# Varying a nanobody against a pyridoxamine 5'-phosphate oxidase domain protein

The target is a pyridoxamine 5'-phosphate oxidase N-terminal domain-containing protein from Acidobacteriota: MSNPMPPEIHGQKYICLTTFRKSGAGVSTPVWFGEDAGKVYVMTRSDSGKYKRLRNNPQVQIAACTIRGKIKGPQFPATVRILPSEDWLHAKQTIHRKYWLARVPFLWSKNNVYLEIVVRDTQTS

The starting binder is a 118-residue nanobody: QLQLVESGGGLVQAGGSLRLSCTASGSTYVMGWFRQGPGKEREFVASLSVSRGNTYYADSVKGRFTISRDNAKNTLYLQMNSLKSEDTAVYYCAAVPEIRDNAAEDHWGKGTRVTVSS

In silico complex, binder last:
């Protein structure tokens, strides 16, 4: 059985994505996310700090949060896959159907890439 | 809290023109116009980047509508020319005061009604 989406993440407007420096220090960023079949999809810039950190370490934590980063639920360990361009359309569609502002092209840079995030363990807290 | 106040809606004959205004109570990064026609979903019309001046239009309004902004008055405009009956809708001003890395919180006005008679 595939890992289901944690109920604390499902349907939330934002998640706080925590990526880790080589030192082990976490950097947390609120992001929009799409969801499909228990997977989380996130758009990010290829020149962002989170992208650089993910290239070194794809192990992350996610939690529901406010736009300002106030955590609203438990942390879930997860693994990120930086998607190849042939998989971008699906990821993009999951985000665009949820956040209509994501469909305005000049709001977002053209160097965006897409991430697939899968929770390693489902927890209830 | 950022507030958006629209004005300028009304009744106009097909082929006519109308200008909508939207005044924001605080700083904005992006502003735009959306509309909702009778029995339809809300759809994008046009948007403008406050800092860079970039504009983007829905295909259905390109060449007929012009979005612009008066920075001193913190006011967004939509000049609507060559109006058609399908342009009949409630027009909503939207604004985003800041963009975080791949997330934003949008704010909305109450809307202003535009009716285009044939």
């Amino acid at each position: 059985m595939s890992n289901p989406m944690p109920p604390e993440i499902h349907g939330q407007k934002y998640i706080c994505l925590t990526t880790f420096r080589k030192s082990g220090a976490g950097v947390s960023t609120p992001v929009w996310f799409g969801e499909d079949a228990g997977k989380v999809y996130v758009m990010t810039r290829s020149d962002s700090g989170k992208y650089k950190r993910l290239r070194n370490n794809p192990q992350v934590q996610i939690a529901a949060c406010t736009i300002r980063g106030k955590i609203k639920g438990p942390q879930f360990p997860a693994t990120v896959r930086i998607l190849p361009s042939e998989d971008w359309l699906h990821a993009k569609q999951t985000i665009h159907r949820k956040y209509w502002l994501a469909r305005v092209p000049f709001l977002w840079s053209k160097n965006n890439v897409y991430l697939e995030i899968v929770v390693r363990d489902t927890q209830t807290s | 809290q950022l507030q958006l106040v629209e004005s300028g809606g009304g009744l106009v004959q097909a082929g006519g023109s109308l200008r909508l205004s939207c005044t924001a109570s605080g700083s904005t990064y992006v502003m735009g116009w959306f509309r909702q026609g009778p029995g339809k979903e809300r759809e994008f019309v046009a948007s403008l980047s406050v800092s860079r001046g970039n504009t983007y239009y829905a295909d259905s309004v390109k060449g007929r509508f012009t979005i612009s902004r008066d920075n001193a008055k913190n006011t967004l405009y939509l000049q609507m020319n060559s109006l058609k009956s399908e342009d009949t809708a409630v027009y909503y001003c939207a604004a985003v005061p800041e963009i975080r890395d791949n997330a934003a919180e949008d704010h909305w006005g109450k809307g202003t009604r535009v009716t285009v008679s044939s």

Numbering runs sequentially along each chain and follows no antibody scheme. The target site combines a hydrophobic, largely helical patch (Trp100, Leu101, Val104, Phe106, Leu107) with strands and loops bearing Tyr14, Val31, Trp32, Thr44, Ile67 and several basic residues. All structures and binding changes here are computed, and none is confirmed by measurement. Each round mutates the baseline, the best design so far.

## Round 1

Ser47Trp, Arg100Trp and Asn102Trp replace binder residues touching, respectively, target Phe106, Ile67 and the Trp32, Met43 and Thr44 cluster. When they enter the baseline, predicted binding is greatly weakened. The variant cannot be placed reliably, perhaps because three indole rings are too bulky.

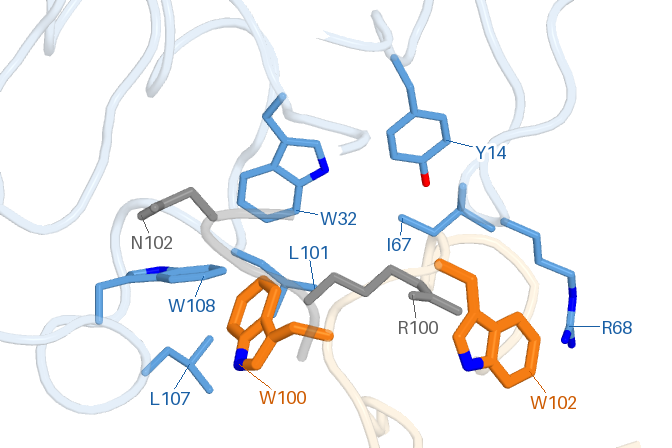
Asn102Trp and Arg100Trp are overlaid on the earlier pose (old side chains gray, new orange) near target Trp32 and Ile67 (blue). Here and below, any dashes link polar atoms that lie close in one sampled model; the text follows the consensus of the predictions, so the two can differ.

## Round 2

Ser47Ala and Tyr56Arg alter two neighbors of target Phe106, while Ala103Glu replaces a methyl against target Tyr14, Val31 and Trp32. Compared with the baseline, this binder shows a large loss of predicted affinity. No dependable complex emerges, but charges on hydrophobic surfaces are a plausible cause.

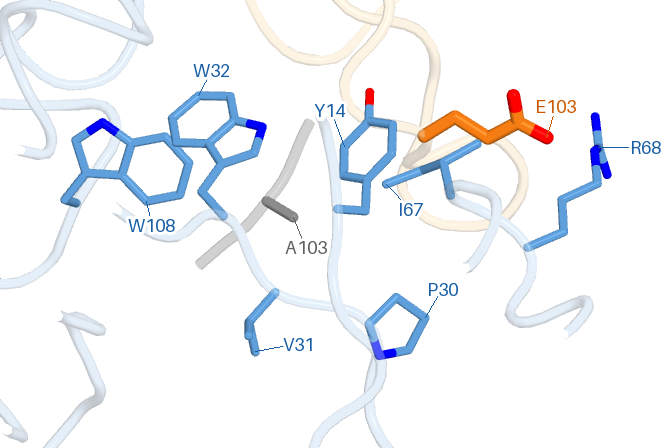
Ala103Glu is overlaid on the earlier pose near target Tyr14, Val31 and Trp32.

## Round 3

Asn102Gly removes a side chain lying against target Met43 and Thr44; Asp106Glu lengthens one touching target Trp100 and Leu101. Predicted affinity turns out higher, and both mutations are kept.

Gly102 retains the backbone hydrogen bond to target Trp32. Binder Asp101 and Glu106 gain hydrogen bonds to the backbones of target Arg45 and Leu101, respectively. The loop may fit more closely, though either mutation could be responsible.

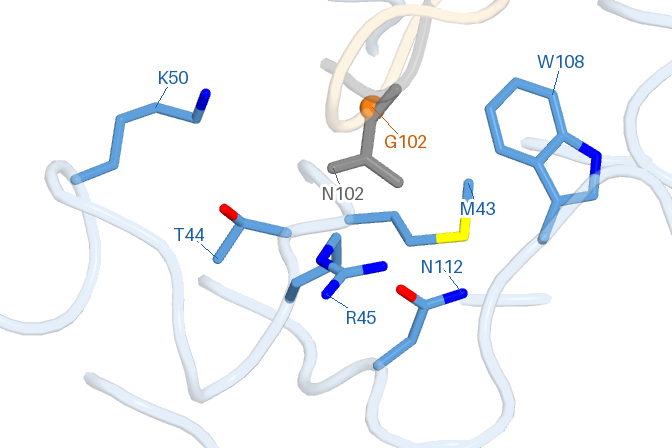
Asn102Gly is shown with target Met43, Thr44 and Arg45.

## Round 4

Tyr29Arg changes a residue without a lasting contact, Glu105Tyr one against target Ile67, and Glu106Asp one against target Trp32 and Leu101. Once they are in the sequence, affinity is expected to be lower.

Arg29 finds no stable partner, and Tyr105 stays on target Ile67, which binder Arg100 no longer packs against. Asp106 trades its hydrogen bond and target Trp32 contact for a salt bridge to target Lys13. The individual effects cannot be separated.

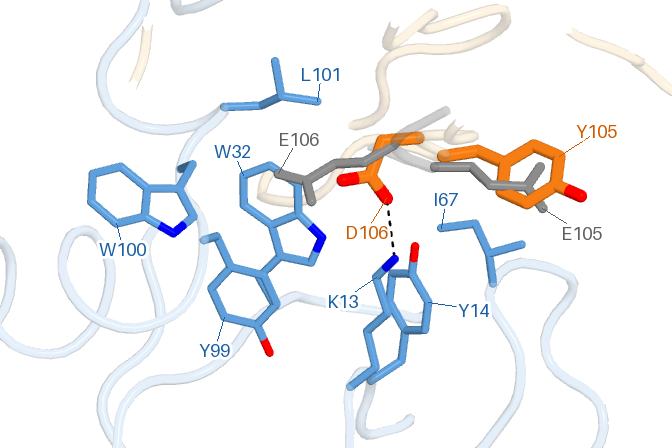
Glu106Asp and Glu105Tyr appear beside target Lys13, Ile67 and Leu101.

## Round 5

Tyr56His changes a ring resting on target Phe106. When it is introduced, predicted binding is essentially unchanged, and the baseline stands. Histidine keeps that contact, suggesting that either ring serves.

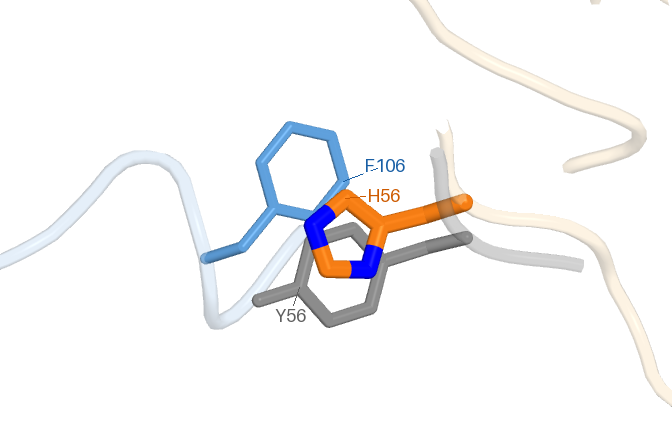
Tyr56His is shown against target Phe106.

## Round 6

Ser49Leu, Gly102Asp and Glu106Asp alter partners of target Phe106, Trp32 and Leu101, respectively. Relative to the baseline, the variant shows a large loss of computed affinity.

Leu49 stays on target Phe106, and Asp106 pairs with target Lys13. Asp102 reaches target Thr44 and Lys50, while binder Asp101 loses its hydrogen bonds to target Thr44 and Arg45. The adjacent carboxylates may compete for one site.

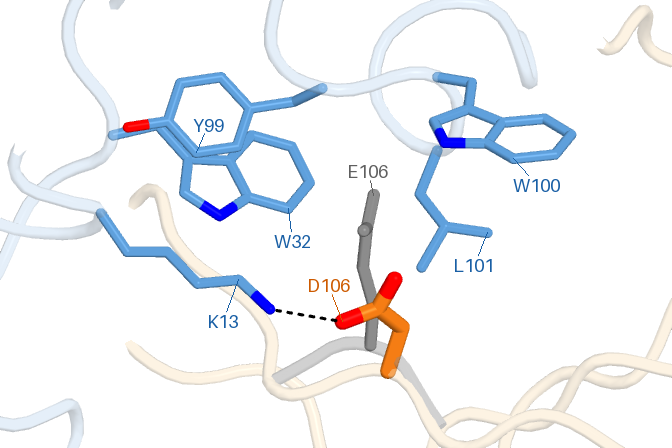
Glu106Asp appears with target Lys13, Trp32 and Leu101.

## Round 7

Ser47Phe enlarges a small polar residue beside target Phe106. Modelled affinity following this mutation is higher, and the variant becomes the baseline. The ring spans target Leu101, Val104 and Phe106, probably burying hydrophobic surface that serine cannot cover.

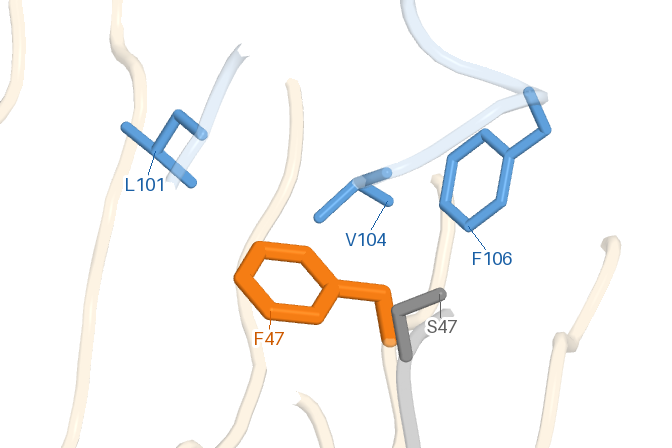
Ser47Phe is shown with target Leu101, Val104 and Phe106.

## Round 8

Tyr56Gln changes a contact with target Phe106, Arg100Trp one with target Ile67, and Ala103Val those with target Val31 and Trp32. With all three in place, expected affinity is about the same, so none is kept.

Gln56 hydrogen-bonds to the backbone of target Phe106, the new tryptophan adds target Arg68, and Val103 adds target Tyr14, Pro30 and Ile67. Extra contacts need not improve a design.

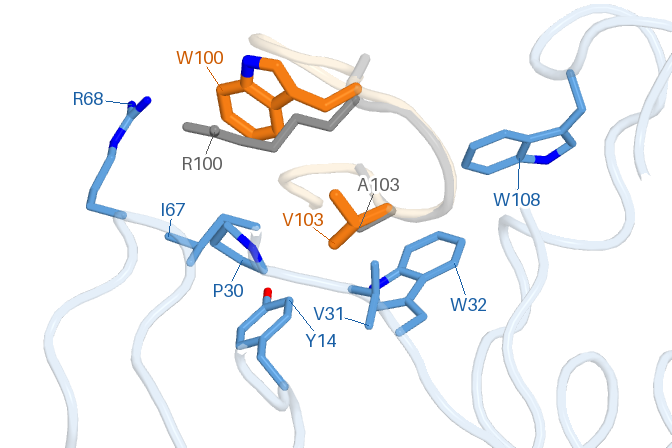
Ala103Val and Arg100Trp appear near target Val31, Trp32, Ile67 and Arg68.

## Round 9

Val96Met lengthens a side chain touching target Leu101. When it is introduced, computed binding hardly changes, and valine stays. Methionine also reaches target Leu107, but ordering its flexible chain may offset that gain.

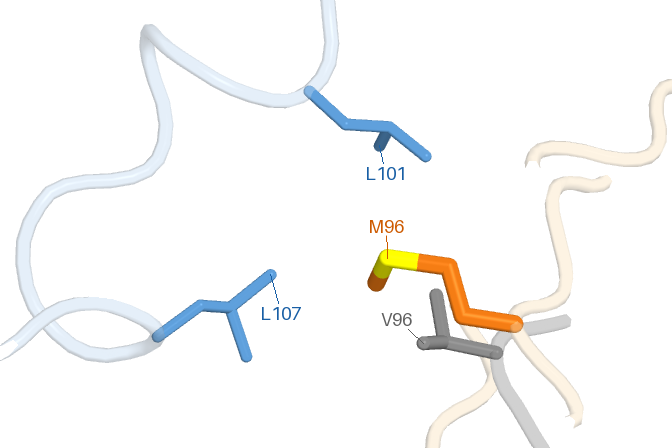
Val96Met is shown with target Leu101 and Leu107.

## Round 10

Ala103Asp replaces the methyl against target Val31 and Trp32. Compared with the baseline, this binder shows a steep loss of predicted affinity. Aspartate lies among target Tyr14, Val31 and Trp32, where it probably sheds water without finding a compensating charge. Glutamate may suffer likewise in round 2.

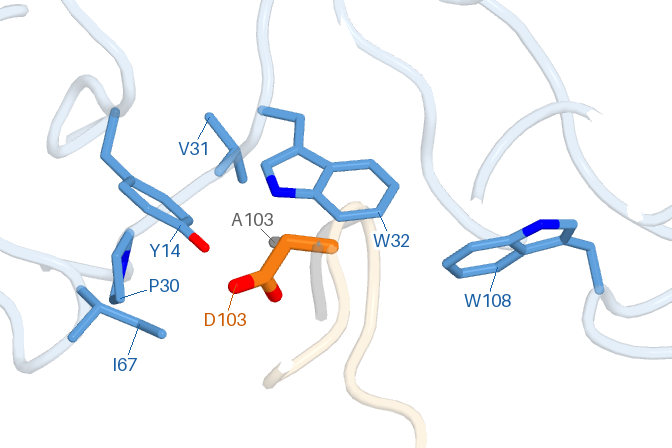
Ala103Asp appears among target Tyr14, Val31 and Trp32.

## Round 11

Leu48Val alters a residue with no consistent contact, and Gly102Tyr the glycine hydrogen-bonded to target Trp32. Predicted affinity following the pair turns out lower.

Val48 only grazes target Phe106. Tyr102 makes broad contacts, including target Met43, Thr44 and Arg45, but apparently displaces binder Asp101, which loses the same hydrogen bonds as in round 6.

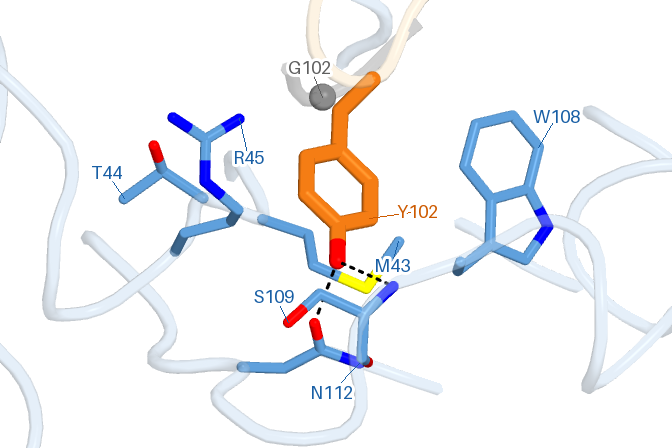
Gly102Tyr is shown with target Met43, Thr44, Arg45 and Asn112.

## Round 12

Gly102Asn restores the starting residue where glycine offers target Trp32 only a backbone bond. Once it is in the sequence, affinity is predicted to be lower.

Asparagine keeps that bond and adds target Met43 and Thr44, but binder Val96 and Ala104 lose target Leu101 and Trp108, respectively. This isolated mutation supports glycine's role in round 3: a side chain here seems to disturb the loop's fit.

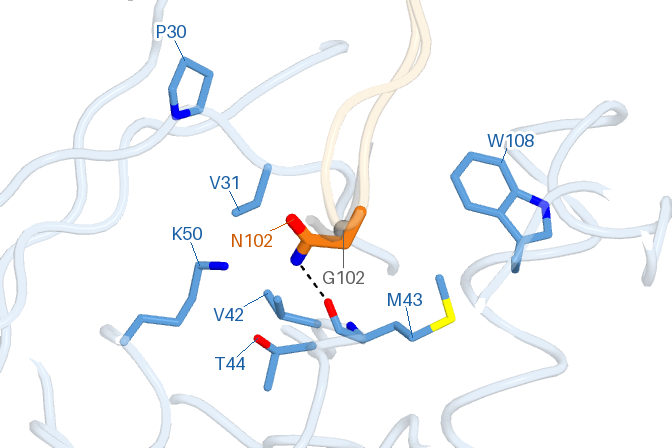
Gly102Asn appears beside target Met43 and Thr44.

## Round 13

Ser49Ile changes a residue grazing target Phe106, Arg100Val one on target Ile67, and Ala103Val one on target Val31 and Trp32. When they are introduced, modelled binding weakens.

Ile49 and Val103 gain hydrophobic contacts, but Val100 has no lasting partner, and binder Phe34 loses target Leu101 and Val104. Since round 8 tolerates Val103, the other two mutations are likelier causes.

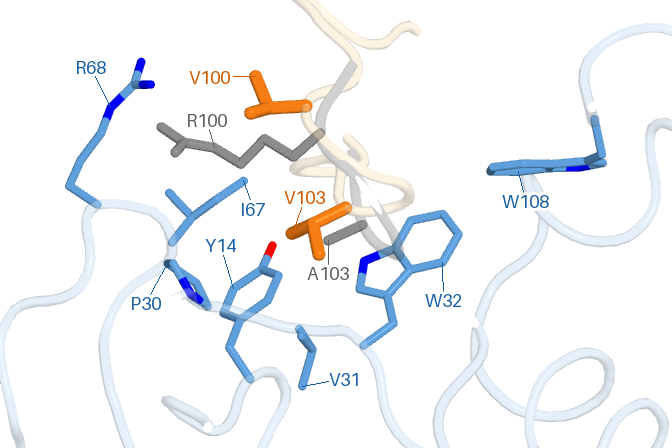
Ala103Val and Arg100Val are shown near target Val31, Trp32 and Ile67.

## Round 14

Val30Ala trims a contact with target Leu107, Ala104Val enlarges a residue on target Trp32 and Trp108, and Glu106Asp shortens one touching target Lys13 and Leu101. Against the baseline, this binder shows a gain in predicted affinity, and all three carry forward.

Ala30 meets target Phe106, and Asp106 keeps the salt bridge to target Lys13. Binder Val104 adds target Leu101, and its backbone hydrogen-bonds to target Tyr14. Fuller hydrophobic packing may explain the gain, although no mutation is tested alone.

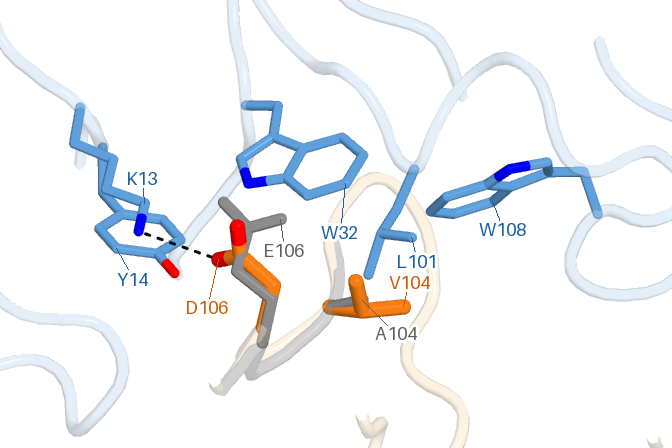
Ala104Val and Glu106Asp appear with target Lys13, Tyr14, Trp32 and Leu101.

## Round 15

Asn54Leu alters a residue skimming target Phe106, Ala103His one against target Tyr14, Val31 and Trp32, and Glu105Met one touching target Ile67 and Arg68. Computed affinity turns out about the same, and the baseline stands.

Leu54 rests on target Phe106, and His103 hydrogen-bonds to the backbone of target Pro30, while Met105 forfeits the salt bridge to target Arg68. Gains and losses may cancel.

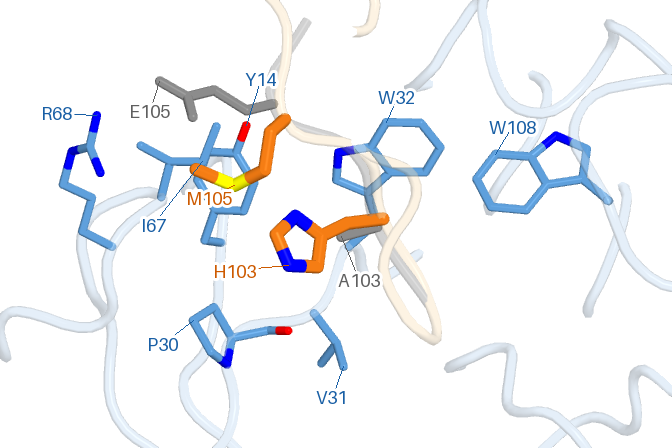
Ala103His and Glu105Met are shown with target Pro30, Trp32, Ile67 and Arg68.

## Round 16

Phe47Val shrinks the side chain spanning target Leu101, Val104 and Phe106. Once it is in place, expected affinity is lower. Valine no longer reaches target Leu101, suggesting that reach matters here as well as hydrophobicity.

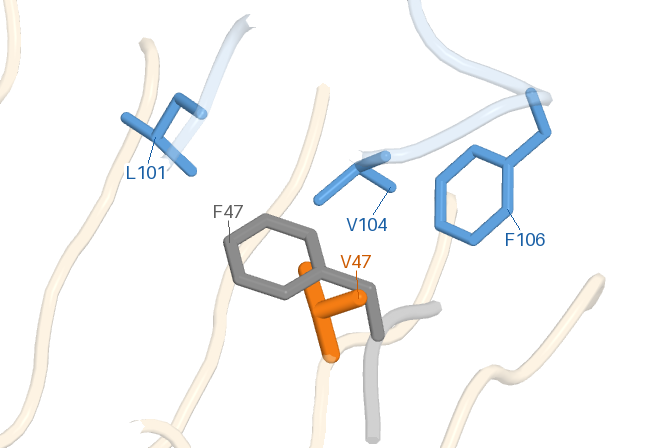
Phe47Val appears against target Leu101, Val104 and Phe106.

## What the target wants

The best design is that of round 14, predicted to bind far better than the start. It carries Val30Ala, Ser47Phe, Asn102Gly and Ala104Val, with position 106 back at aspartate: QLQLVESGGGLVQAGGSLRLSCTASGSTYAMGWFRQGPGKEREFVAFLSVSRGNTYYADSVKGRFTISRDNAKNTLYLQMNSLKSEDTAVYYCAAVPEIRDGAVEDHWGKGTRVTVSS

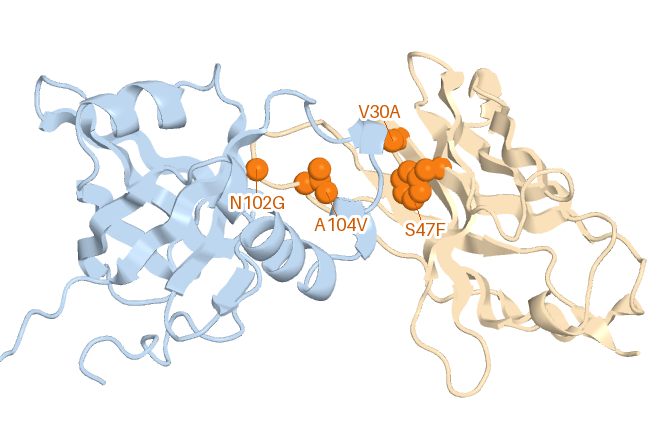
The final complex shows the target in pale blue, the binder in pale orange and side chains differing from the start as orange spheres.

The predictions favor a binder that covers the target's hydrophobic patch with aromatic rings. Phenylalanine at binder position 47 outperforms serine and valine, and works alongside binder Phe34, Phe44, Trp108 and either tyrosine or histidine at 56.

In the binder's long loop, they favor glycine at 102, hydrogen-bonded to the target's backbone, and an uncharged residue such as alanine at 103. Valine at 104 and alanine at 30 are supported only in combination with Asp106. Binder Asp101, Glu105 and Asp106 complement the target's basic residues, although none is tested alone.

The predictions disfavor negative charge at 103, every side chain tried at 102, and several bulky additions at once. Here, preserving the loop's fit appears to matter more than adding contacts.